# An antibody Fv against an SOS-response transcriptional repressor

The binder covers the C-terminal part of an SOS-response transcriptional repressor, a helical surface flanked by loops where hydrophobic side chains lie among serines and charged residues.

Target sequence: MPYLNLKGEMAKRNVHIEDISKLLDLHRNSVANKINGKSSFSISEAFKIRNAFFAGEDIEYLFKKE

Starting Fv: VH: EVQLVESGGGLVQPGGSLRLSCAASGFTSKLIQDHWVRQAPGKGLEWVASISPFFDEISYADSVKGRFTISADTSKNTAYLQMNSLRAEDTAVYYCARALIWSEYDLAMDYWGQGTLVTVSS VL: DIQMTQSPSSLSASVGDRVTITCRASQSISSYLAWYQQKPGKAPKLLIYSASSLQSGVPSRFSGSRSGTDFTLTISSLQPEDFATYYCQQSYSDVITFGQGTKVEIK

Predicted structure:
């Protein structure tokens, strides 16, 4: 189940997989797998992403899986 | 009023199985982490397992890996601990506890149930 | 695993005394530390989270502090209801560990 709200907010703010890869110190393929729901973001990863790129958005909204 | 209620404890022989339940009521947030913490008679607290259903995160203490399985049914707001291959050293009061996830720093166990006794003896 | 070493393992003190309990982590855990109080026959109760933040409803005589990997729980003026065992707990790792506990006996 992909993170559709996260993908939408990334597009709105021009946040790329590379930006998240750098933030989390992960390979871009690992980040792509998480975004597409092949694996999950951890609690720590979710808060880091929200705080860095999506301040003011609810964690539950951003990381809801569809 | 928020409440956690454990059930499923009892007497079981070594090698046996039990399933514990932790029914939660009065909580409104889905951003939660549920834990099982046990306390052997006269001993300290030992963390057993955790689940964060929203994040699909599960972790186990080494002493129970491969024998215990934590799960959750979010529609019933209930966490479970399936305990297999039980040993005498698993004898303890088993508490469920819940952390509300407010930030990456606020993962402390805010709420605790009353505990359920598991006795493993021949 | 991150080991949490509490000291002392037990202590006796009089009502009104200042009591300190320490907890040392085997590695850096930032401020991911909580303190719990447990009375006989009861579940633990959260006192302090994030090393120094007082949980709602907990008396202000309880406080927590951090110096590197050393964490301290302080009771500024011990009360009769503070007879209990106290535990620290780290949540830096997804493998959670507690200290072994400190039993506080009144008089």
């Amino acid at each position: 189940m992909p993170y559709l709200n996260l993908k939408g907010e990334m597009a709105k703010r021009n946040v790329h997989i590379e930006d998240i890869s750098k933030l989390l110190d992960l390979h871009r393929n690992s980040v792509a797998n998480k975004i597409n729901g092949k694996s999950s973001f951890s609690i720590s990863e979710a808060f880091k992403i929200r705080n860095a790129f999506f301040a003011g958005e609810d964690i539950e909204y951003l990381f809801k899986k569809e | 009023e928020v409440q956690l209620v454990e059930s499923g404890g009892g007497l079981v022989q070594p090698g046996g199985s039990l399933r514990l339940s932790c029914a939660a009521s009065g909580f409104t947030s889905k951003l939660i982490q549920d834990h099982w913490v046990r306390q052997a008679p006269g001993k300290g607290l030992e963390w057993v397992a955790s689940i964060s259903p929203f994040f699909d995160e599960i972790s186990y203490a080494d002493s129970v890996k491969g024998r215990f399985t934590i799960s959750a049914d979010t529609s019933k707001n209930t966490a479970y601990l399936q305990m297999n291959s039980l040993r005498a050293e698993d004898t303890a009061v088993y508490y469920c506890a819940r952390a509300l996830i407010w930030s990456e720093y606020d993962l402390a166990m805010d709420y605790w149930g009353q505990g359920t006794l598991v006795t493993v003896s021949s | 695993d991150i080991q949490m070493t509490q000291s002392p393992s037990s202590l006796s003190a009089s009502v009104g005394d200042r009591v300190t309990i320490t907890c040392r982590a085997s590695q850096s855990i930032s401020s991911y530390l909580a303190w719990y109080q447990q009375k006989p026959g009861k579940a633990p109760k959260l006192l302090i989270y994030s090393a120094s933040s007082l949980q709602s409803g907990v008396p202000s005589r309880f406080s927590g502090s951090r110096s590197g990997t050393d964490f301290t729980l302080t009771i500024s003026s011990l009360q009769p209801e503070d007879f209990a065992t106290y535990y620290c707990q780290q949540s830096y790792s997804d493998v959670i560990t507690f200290g072994q506990g400190t039993k506080v006996e009144i008089k």

All structures here are modeled, and every verdict on binding is a prediction drawn from them, not a measurement. Numbering runs sequentially along each chain rather than following an antibody scheme. Binder residues are marked VH or VL; unmarked residues belong to the target.

At the start, VH Phe54 rests against Glu60, Phe63 and Lys64, and VH Phe55 against Ser42, Ile43, Ala46 and Ile59. VH Asp56 forms a salt bridge with Lys65, while VH Ile101 meets Ile43 and Phe47. Each round modifies the parent sequence, meaning the best design so far, and is judged against it.

## Round 1

VH p.Glu57Asp/p.Asp106Gly is predicted to boost binding. In CDR-H2, the shorter VH Asp57 still lies against Ser42 and hydrogen-bonds to the Ile43 backbone. In CDR-H3, an aspartate without a steady partner becomes a glycine that grazes Phe47, and the VH Glu104 backbone gains a hydrogen bond to Asn51. Neither replacement can be credited alone, and both enter the parent sequence.

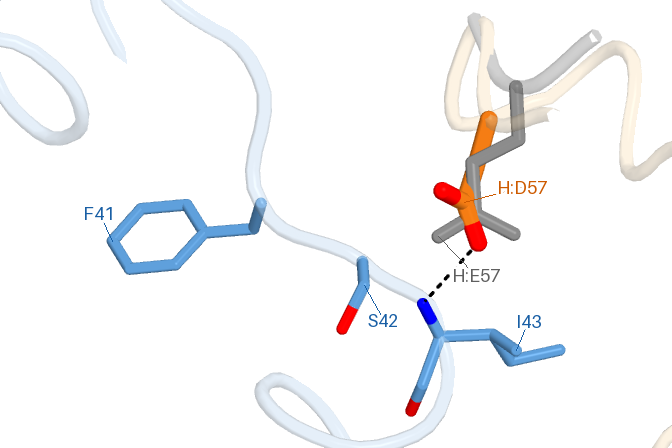
VH p.Glu57Asp beside Phe41, Ser42 and Ile43, with the old side chain gray, the new one orange and target residues blue, as in all close-ups. Here and below, any dashes link polar atoms that lie close in one sampled model; some don't hold up in repeat predictions, and the text doesn't count them.

## Round 2

With VH p.Phe55Gly and VL p.Tyr92Arg, predicted affinity falls sharply, and the model finds no reliable placement. Glycine removes a ring that covers Ile43, Ala46, Ile59 and Phe63. In CDR-L3, arginine puts a positive charge where tyrosine leans on Lys48. Either could be responsible.

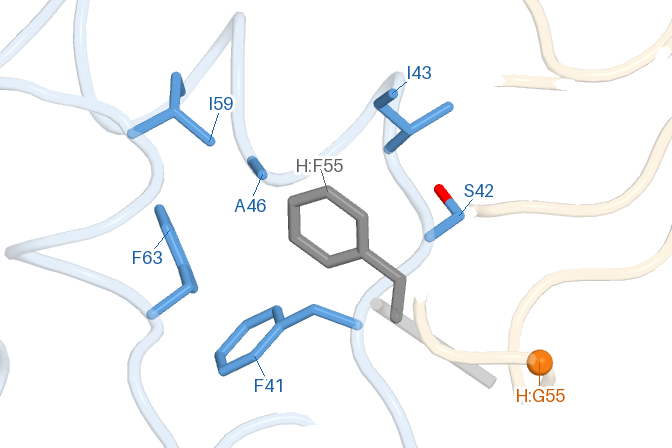
VH p.Phe55Gly, overlaid on the earlier pose, near Ile43, Ala46, Ile59 and Phe63.

## Round 3

The VH p.Phe54Asn/p.Phe55Ile variant is a much poorer predicted binder, with no dependable pose. Small, polar asparagine probably cannot reproduce the packing of VH Phe54 on Glu60 and Phe63. Isoleucine keeps VH position 55 hydrophobic but branches close to the backbone. Their effects cannot be separated.

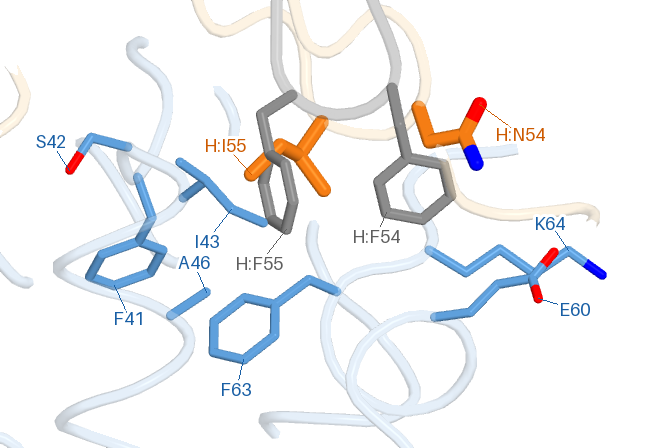
VH p.Phe54Asn/p.Phe55Ile with Ile43, Ala46, Glu60 and Phe63.

## Round 4

Predicted affinity rises with VH p.Asp57Ser, which is carried forward. Serine gives up the hydrogen bond to Ile43 and only brushes Phe41, Ser42 and Ile43. Two hydrogen bonds appear elsewhere, from the VH Phe55 backbone to Ser40 and from VL Asp94 to the Ser44 backbone. A small, neutral residue may let the surrounding loops settle better.

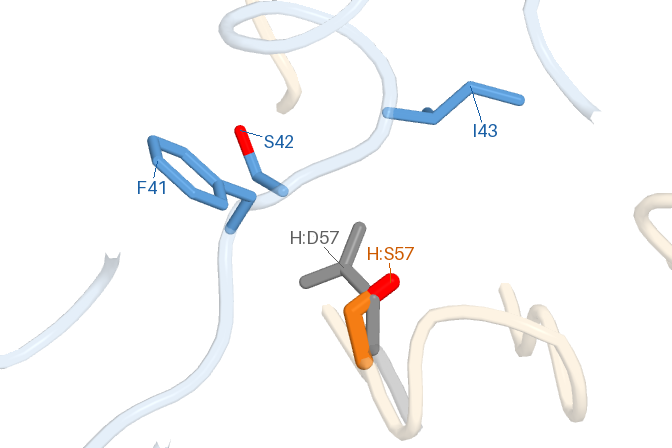
VH p.Asp57Ser next to Phe41, Ser42 and Ile43.

## Round 5

VH p.Phe55Arg is predicted to destabilize the complex severely. Its new contacts are unknown because the pose is uncertain. The phenylalanine sits among Ile43, Ala46, Ile59 and Phe63, and burying a charge in that nonpolar patch is likely to be costly.

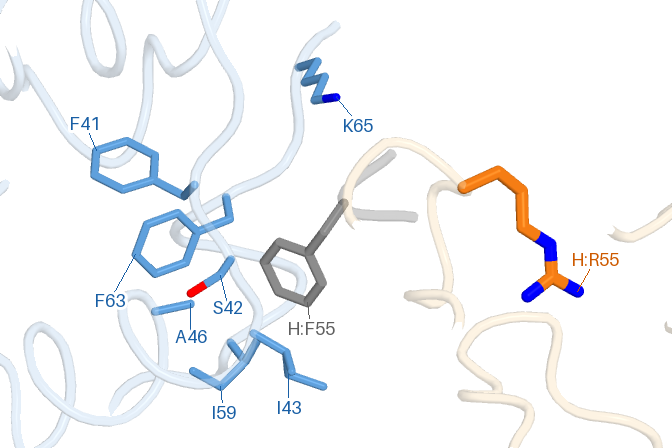
VH p.Phe55Arg, superimposed on the earlier pose, with Ile43, Ala46, Ile59 and Phe63.

## Round 6

VL p.Asp94Asn makes the Fv less likely to bind, by the model. This CDR-L3 aspartate hydrogen-bonds to Ser42 and the Ser44 backbone, whereas asparagine makes only glancing contact. A new bond from the VH Asp56 backbone to Ser40 does not compensate. The carboxylate is probably the better acceptor for these groups at the start of the helix.

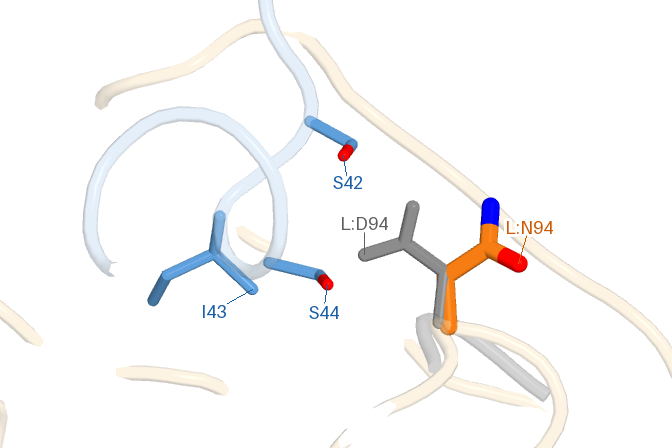
VL p.Asp94Asn alongside Ser42, Ile43 and Ser44.

## Round 7

VH p.Phe54His/p.Ser103Thr/p.Gly106Phe is predicted to diminish binding greatly, and no trustworthy pose emerges. Histidine makes the ring facing Glu60 and Phe63 more polar. The other replacements add bulk where CDR-H3 just reaches Phe47 and Arg50. Weaker packing and crowding are both plausible causes.

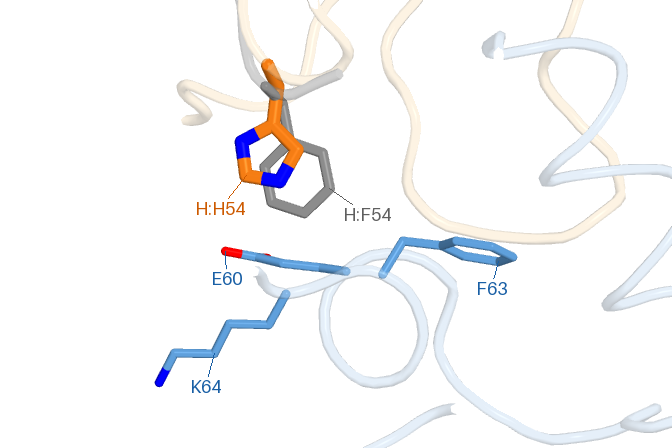
VH p.Phe54His facing Glu60, Phe63 and Lys64.

## Round 8

VL p.Tyr32Trp gives a poorer predicted binder. The CDR-L1 tyrosine lies on Phe47 and hydrogen-bonds to Asn51. Tryptophan spreads across Ser44, Phe47 and Lys48 but loses that bond. VH Phe55 gains contact with Phe41, while hydrogen bonds from VH Glu104 to Arg50 and VL Asp94 to the Ser44 backbone disappear. Broader packing apparently cannot replace these polar contacts.

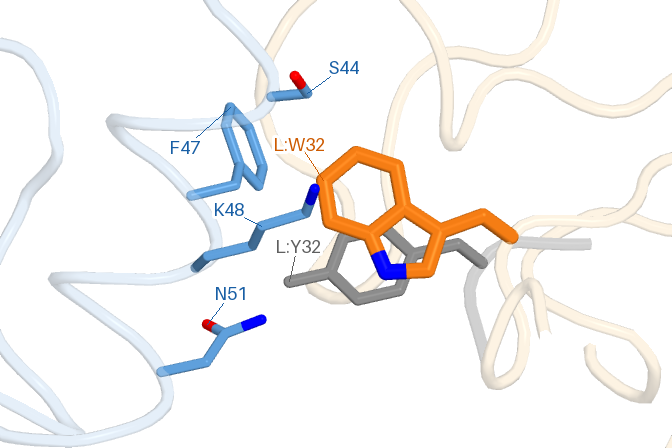
VL p.Tyr32Trp against Ser44, Phe47, Lys48 and Asn51.

## Round 9

VH p.Ser103Gly is predicted to stabilize the complex and joins the parent sequence. Both serine and glycine only skim Phe47 and Arg50, so the contacts do not explain the gain. Glycine may allow CDR-H3 a more comfortable backbone conformation.

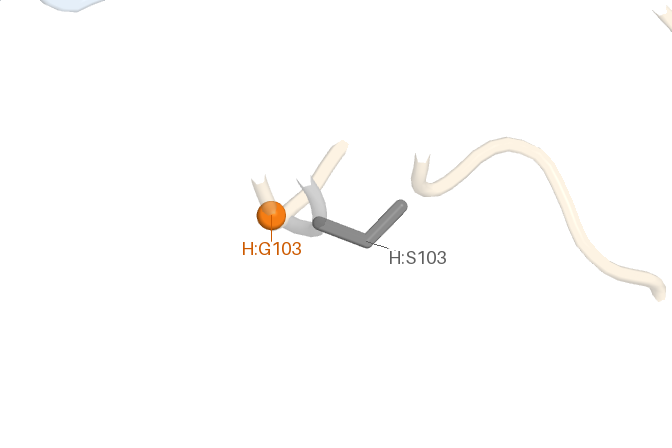
VH p.Ser103Gly, with no target residue near enough to be drawn.

## Round 10

Predicted affinity drops steeply with VH p.Phe55Tyr, and the model cannot place the Fv with confidence. The only addition is a hydroxyl on the ring that meets Ile43, Ala46 and Phe63. The patch probably lacks either room or a hydrogen-bond partner for it.

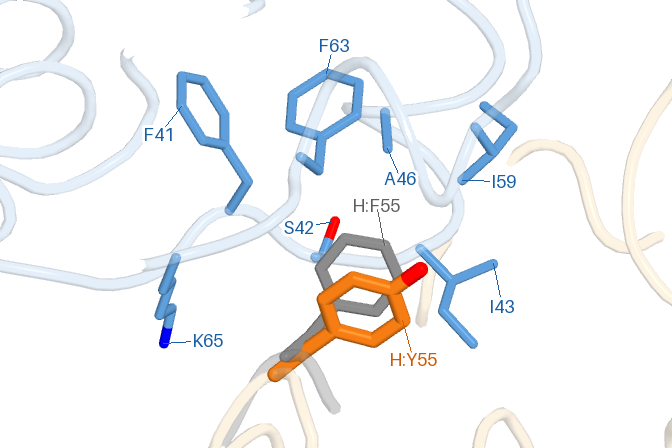
VH p.Phe55Tyr, laid over the earlier pose, among Ile43, Ala46, Ile59 and Phe63.

## Round 11

With VL p.Tyr92Leu, the Fv is far less likely to bind, by the model. Leucine still contacts Lys48, but the backbone hydrogen bond at this position switches from Lys48 to Ser44, and VL Asp94 loses its bond to Ser44. An aromatic face may suit the long lysine side chain better, though these modest shifts only partly explain so large a loss.

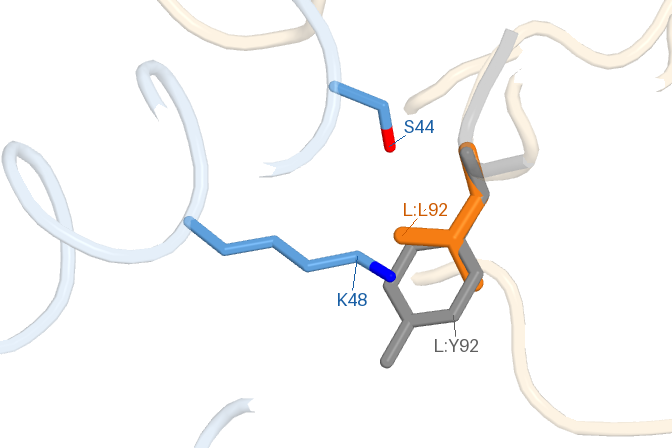
VL p.Tyr92Leu near Ser44 and Lys48.

## Round 12

Combining VH p.Gln33Glu/p.Phe55Leu with VL p.Tyr92Trp yields a better predicted binder. In CDR-H1, VH Glu33 rests on Ile43 as glutamine does. VH Leu55 keeps hydrophobic contact with Ile43 and Phe63, trading Ala46 for Ser42 and losing the backbone bond to Ser40. VL Trp92 stays against Lys48, and its backbone now bonds to both Ser44 and Lys48.

VH Ser52 loses contact with Ile43, and VL Asp94 its bond to Ser44. All three replacements are kept, although this round cannot apportion the gain.

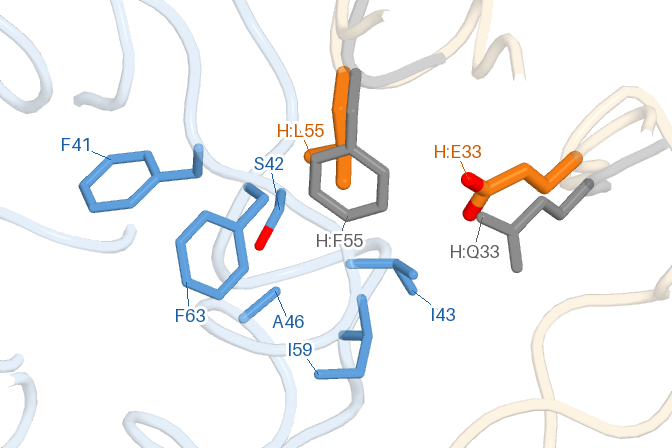
VH p.Gln33Glu/p.Phe55Leu around Ser42, Ile43, Ala46 and Phe63.

## Round 13

VL p.Trp92Tyr leaves predicted affinity essentially unchanged. Tyrosine preserves the packing on Lys48 and both backbone hydrogen bonds. Either ring therefore seems adequate, which suggests that the previous gain comes from one or both VH replacements. The parent sequence retains tryptophan.

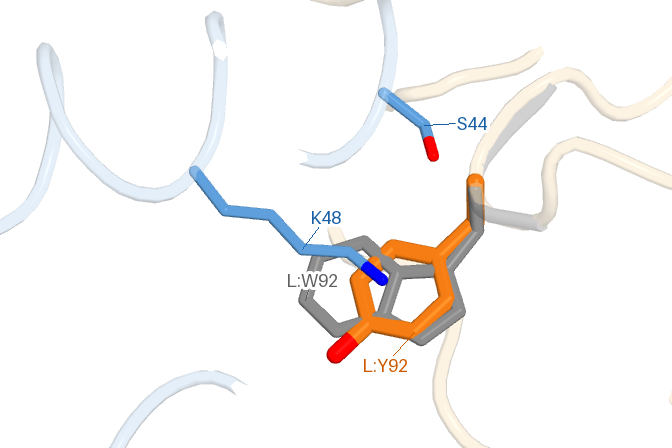
VL p.Trp92Tyr beside Ser44 and Lys48.

## Round 14

VL p.Ile96Trp is predicted to boost binding and is adopted. Isoleucine at this CDR-L3 position has no lasting target contact, while the longer tryptophan reaches Ser44 with a hydrogen bond.

Elsewhere, VH Glu104 forms a salt bridge with Arg50, VH Leu107 meets Phe47, and VL Tyr32 bonds to the Phe47 backbone. Backbone bonds from VH Glu104 to Asn51 and VL Trp92 to Ser44 are lost. The benefit may come from reseating several loops as well as from the direct bond.

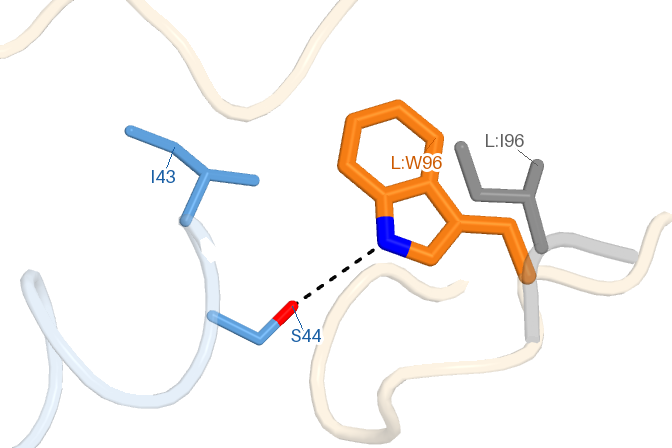
VL p.Ile96Trp near Ile43 and Ser44.

## Round 15

VL p.Ser93Asp is predicted to destabilize the complex. The serine's backbone hydrogen-bonds to Ser44, which aspartate hardly reaches. The two bonds lost in round 14 return, but Arg50 loses its links to VH Gly103 and VH Glu104, and VL Tyr32 its bond to Phe47. A second acid beside VL Asp94, itself near Glu45, may unsettle the loop.

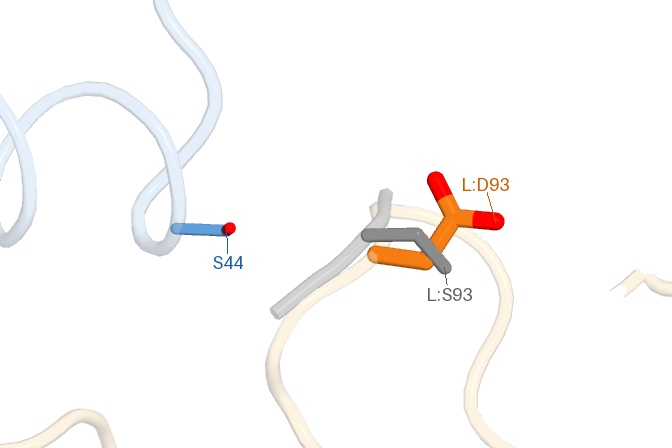
VL p.Ser93Asp next to Ser44.

## Round 16

Predicted affinity falls heavily with VH p.Phe54Met. Phenylalanine spans Glu60, Phe63 and Lys64, but methionine holds only Glu60. VH Ile101 also leaves Ile43, and both CDR-H3 links to Arg50 vanish, although the VH Glu104 backbone regains Asn51. A flexible hydrophobic chain appears to be a poor substitute for the flat ring.

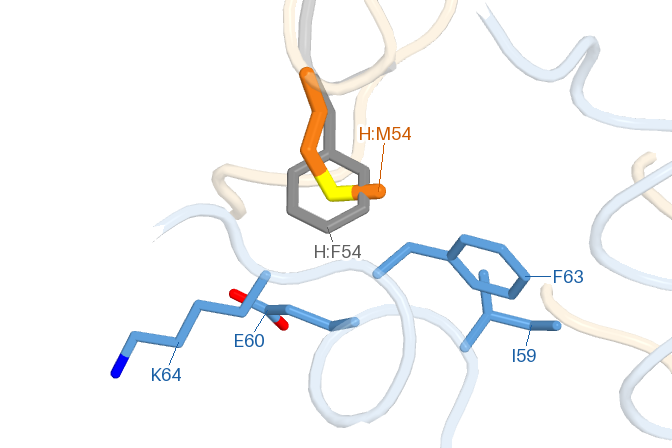
VH p.Phe54Met with Ile59, Glu60, Phe63 and Lys64.

## The resulting design

The best design comes from round 14. It is a far better predicted binder than the starting Fv, with a confidently modeled interface, and carries VH p.Gln33Glu/p.Phe55Leu/p.Glu57Ser/p.Ser103Gly/p.Asp106Gly and VL p.Tyr92Trp/p.Ile96Trp.

Final Fv: VH: EVQLVESGGGLVQPGGSLRLSCAASGFTSKLIEDHWVRQAPGKGLEWVASISPFLDSISYADSVKGRFTISADTSKNTAYLQMNSLRAEDTAVYYCARALIWGEYGLAMDYWGQGTLVTVSS VL: DIQMTQSPSSLSASVGDRVTITCRASQSISSYLAWYQQKPGKAPKLLIYSASSLQSGVPSRFSGSRSGTDFTLTISSLQPEDFATYYCQQSWSDVWTFGQGTKVEIK

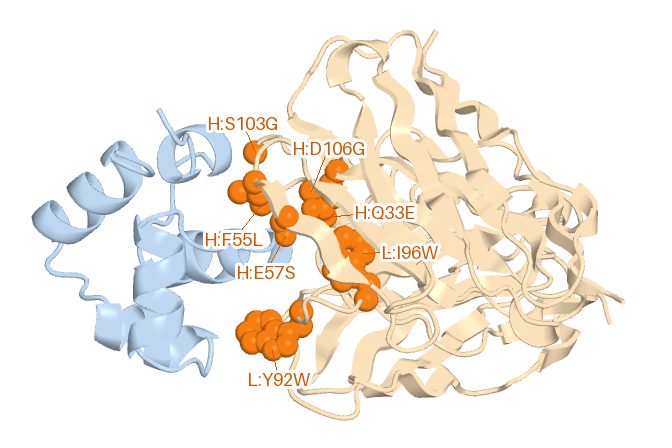
The whole final complex, with the target pale blue, the binder pale orange and side chains that differ from the start as orange spheres.

## What this target wants

The predictions favor nonpolar cover over Ile43, Phe47 and Phe63. That means phenylalanine at VH position 54 and leucine or phenylalanine at VH position 55, supported by VH Ile101 and VH Leu107. Small residues suit VH positions 57 and 103.

Along the helix, they favor VL Tyr32 for Phe47 and Asn51, and tyrosine or tryptophan at VL position 92 for Lys48. Ser42 and Ser44 take hydrogen bonds from VL Asp94, VL Trp96 and the VL Ser93 backbone. Two acids, VH Asp56 and VH Glu104, pair with Lys65 and Arg50.

The largest predicted losses from single replacements come from arginine or tyrosine at VH position 55, methionine at VH position 54 and leucine at VL position 92. The models also argue against tryptophan at VL position 32, aspartate at VL position 93 and asparagine in place of VL Asp94.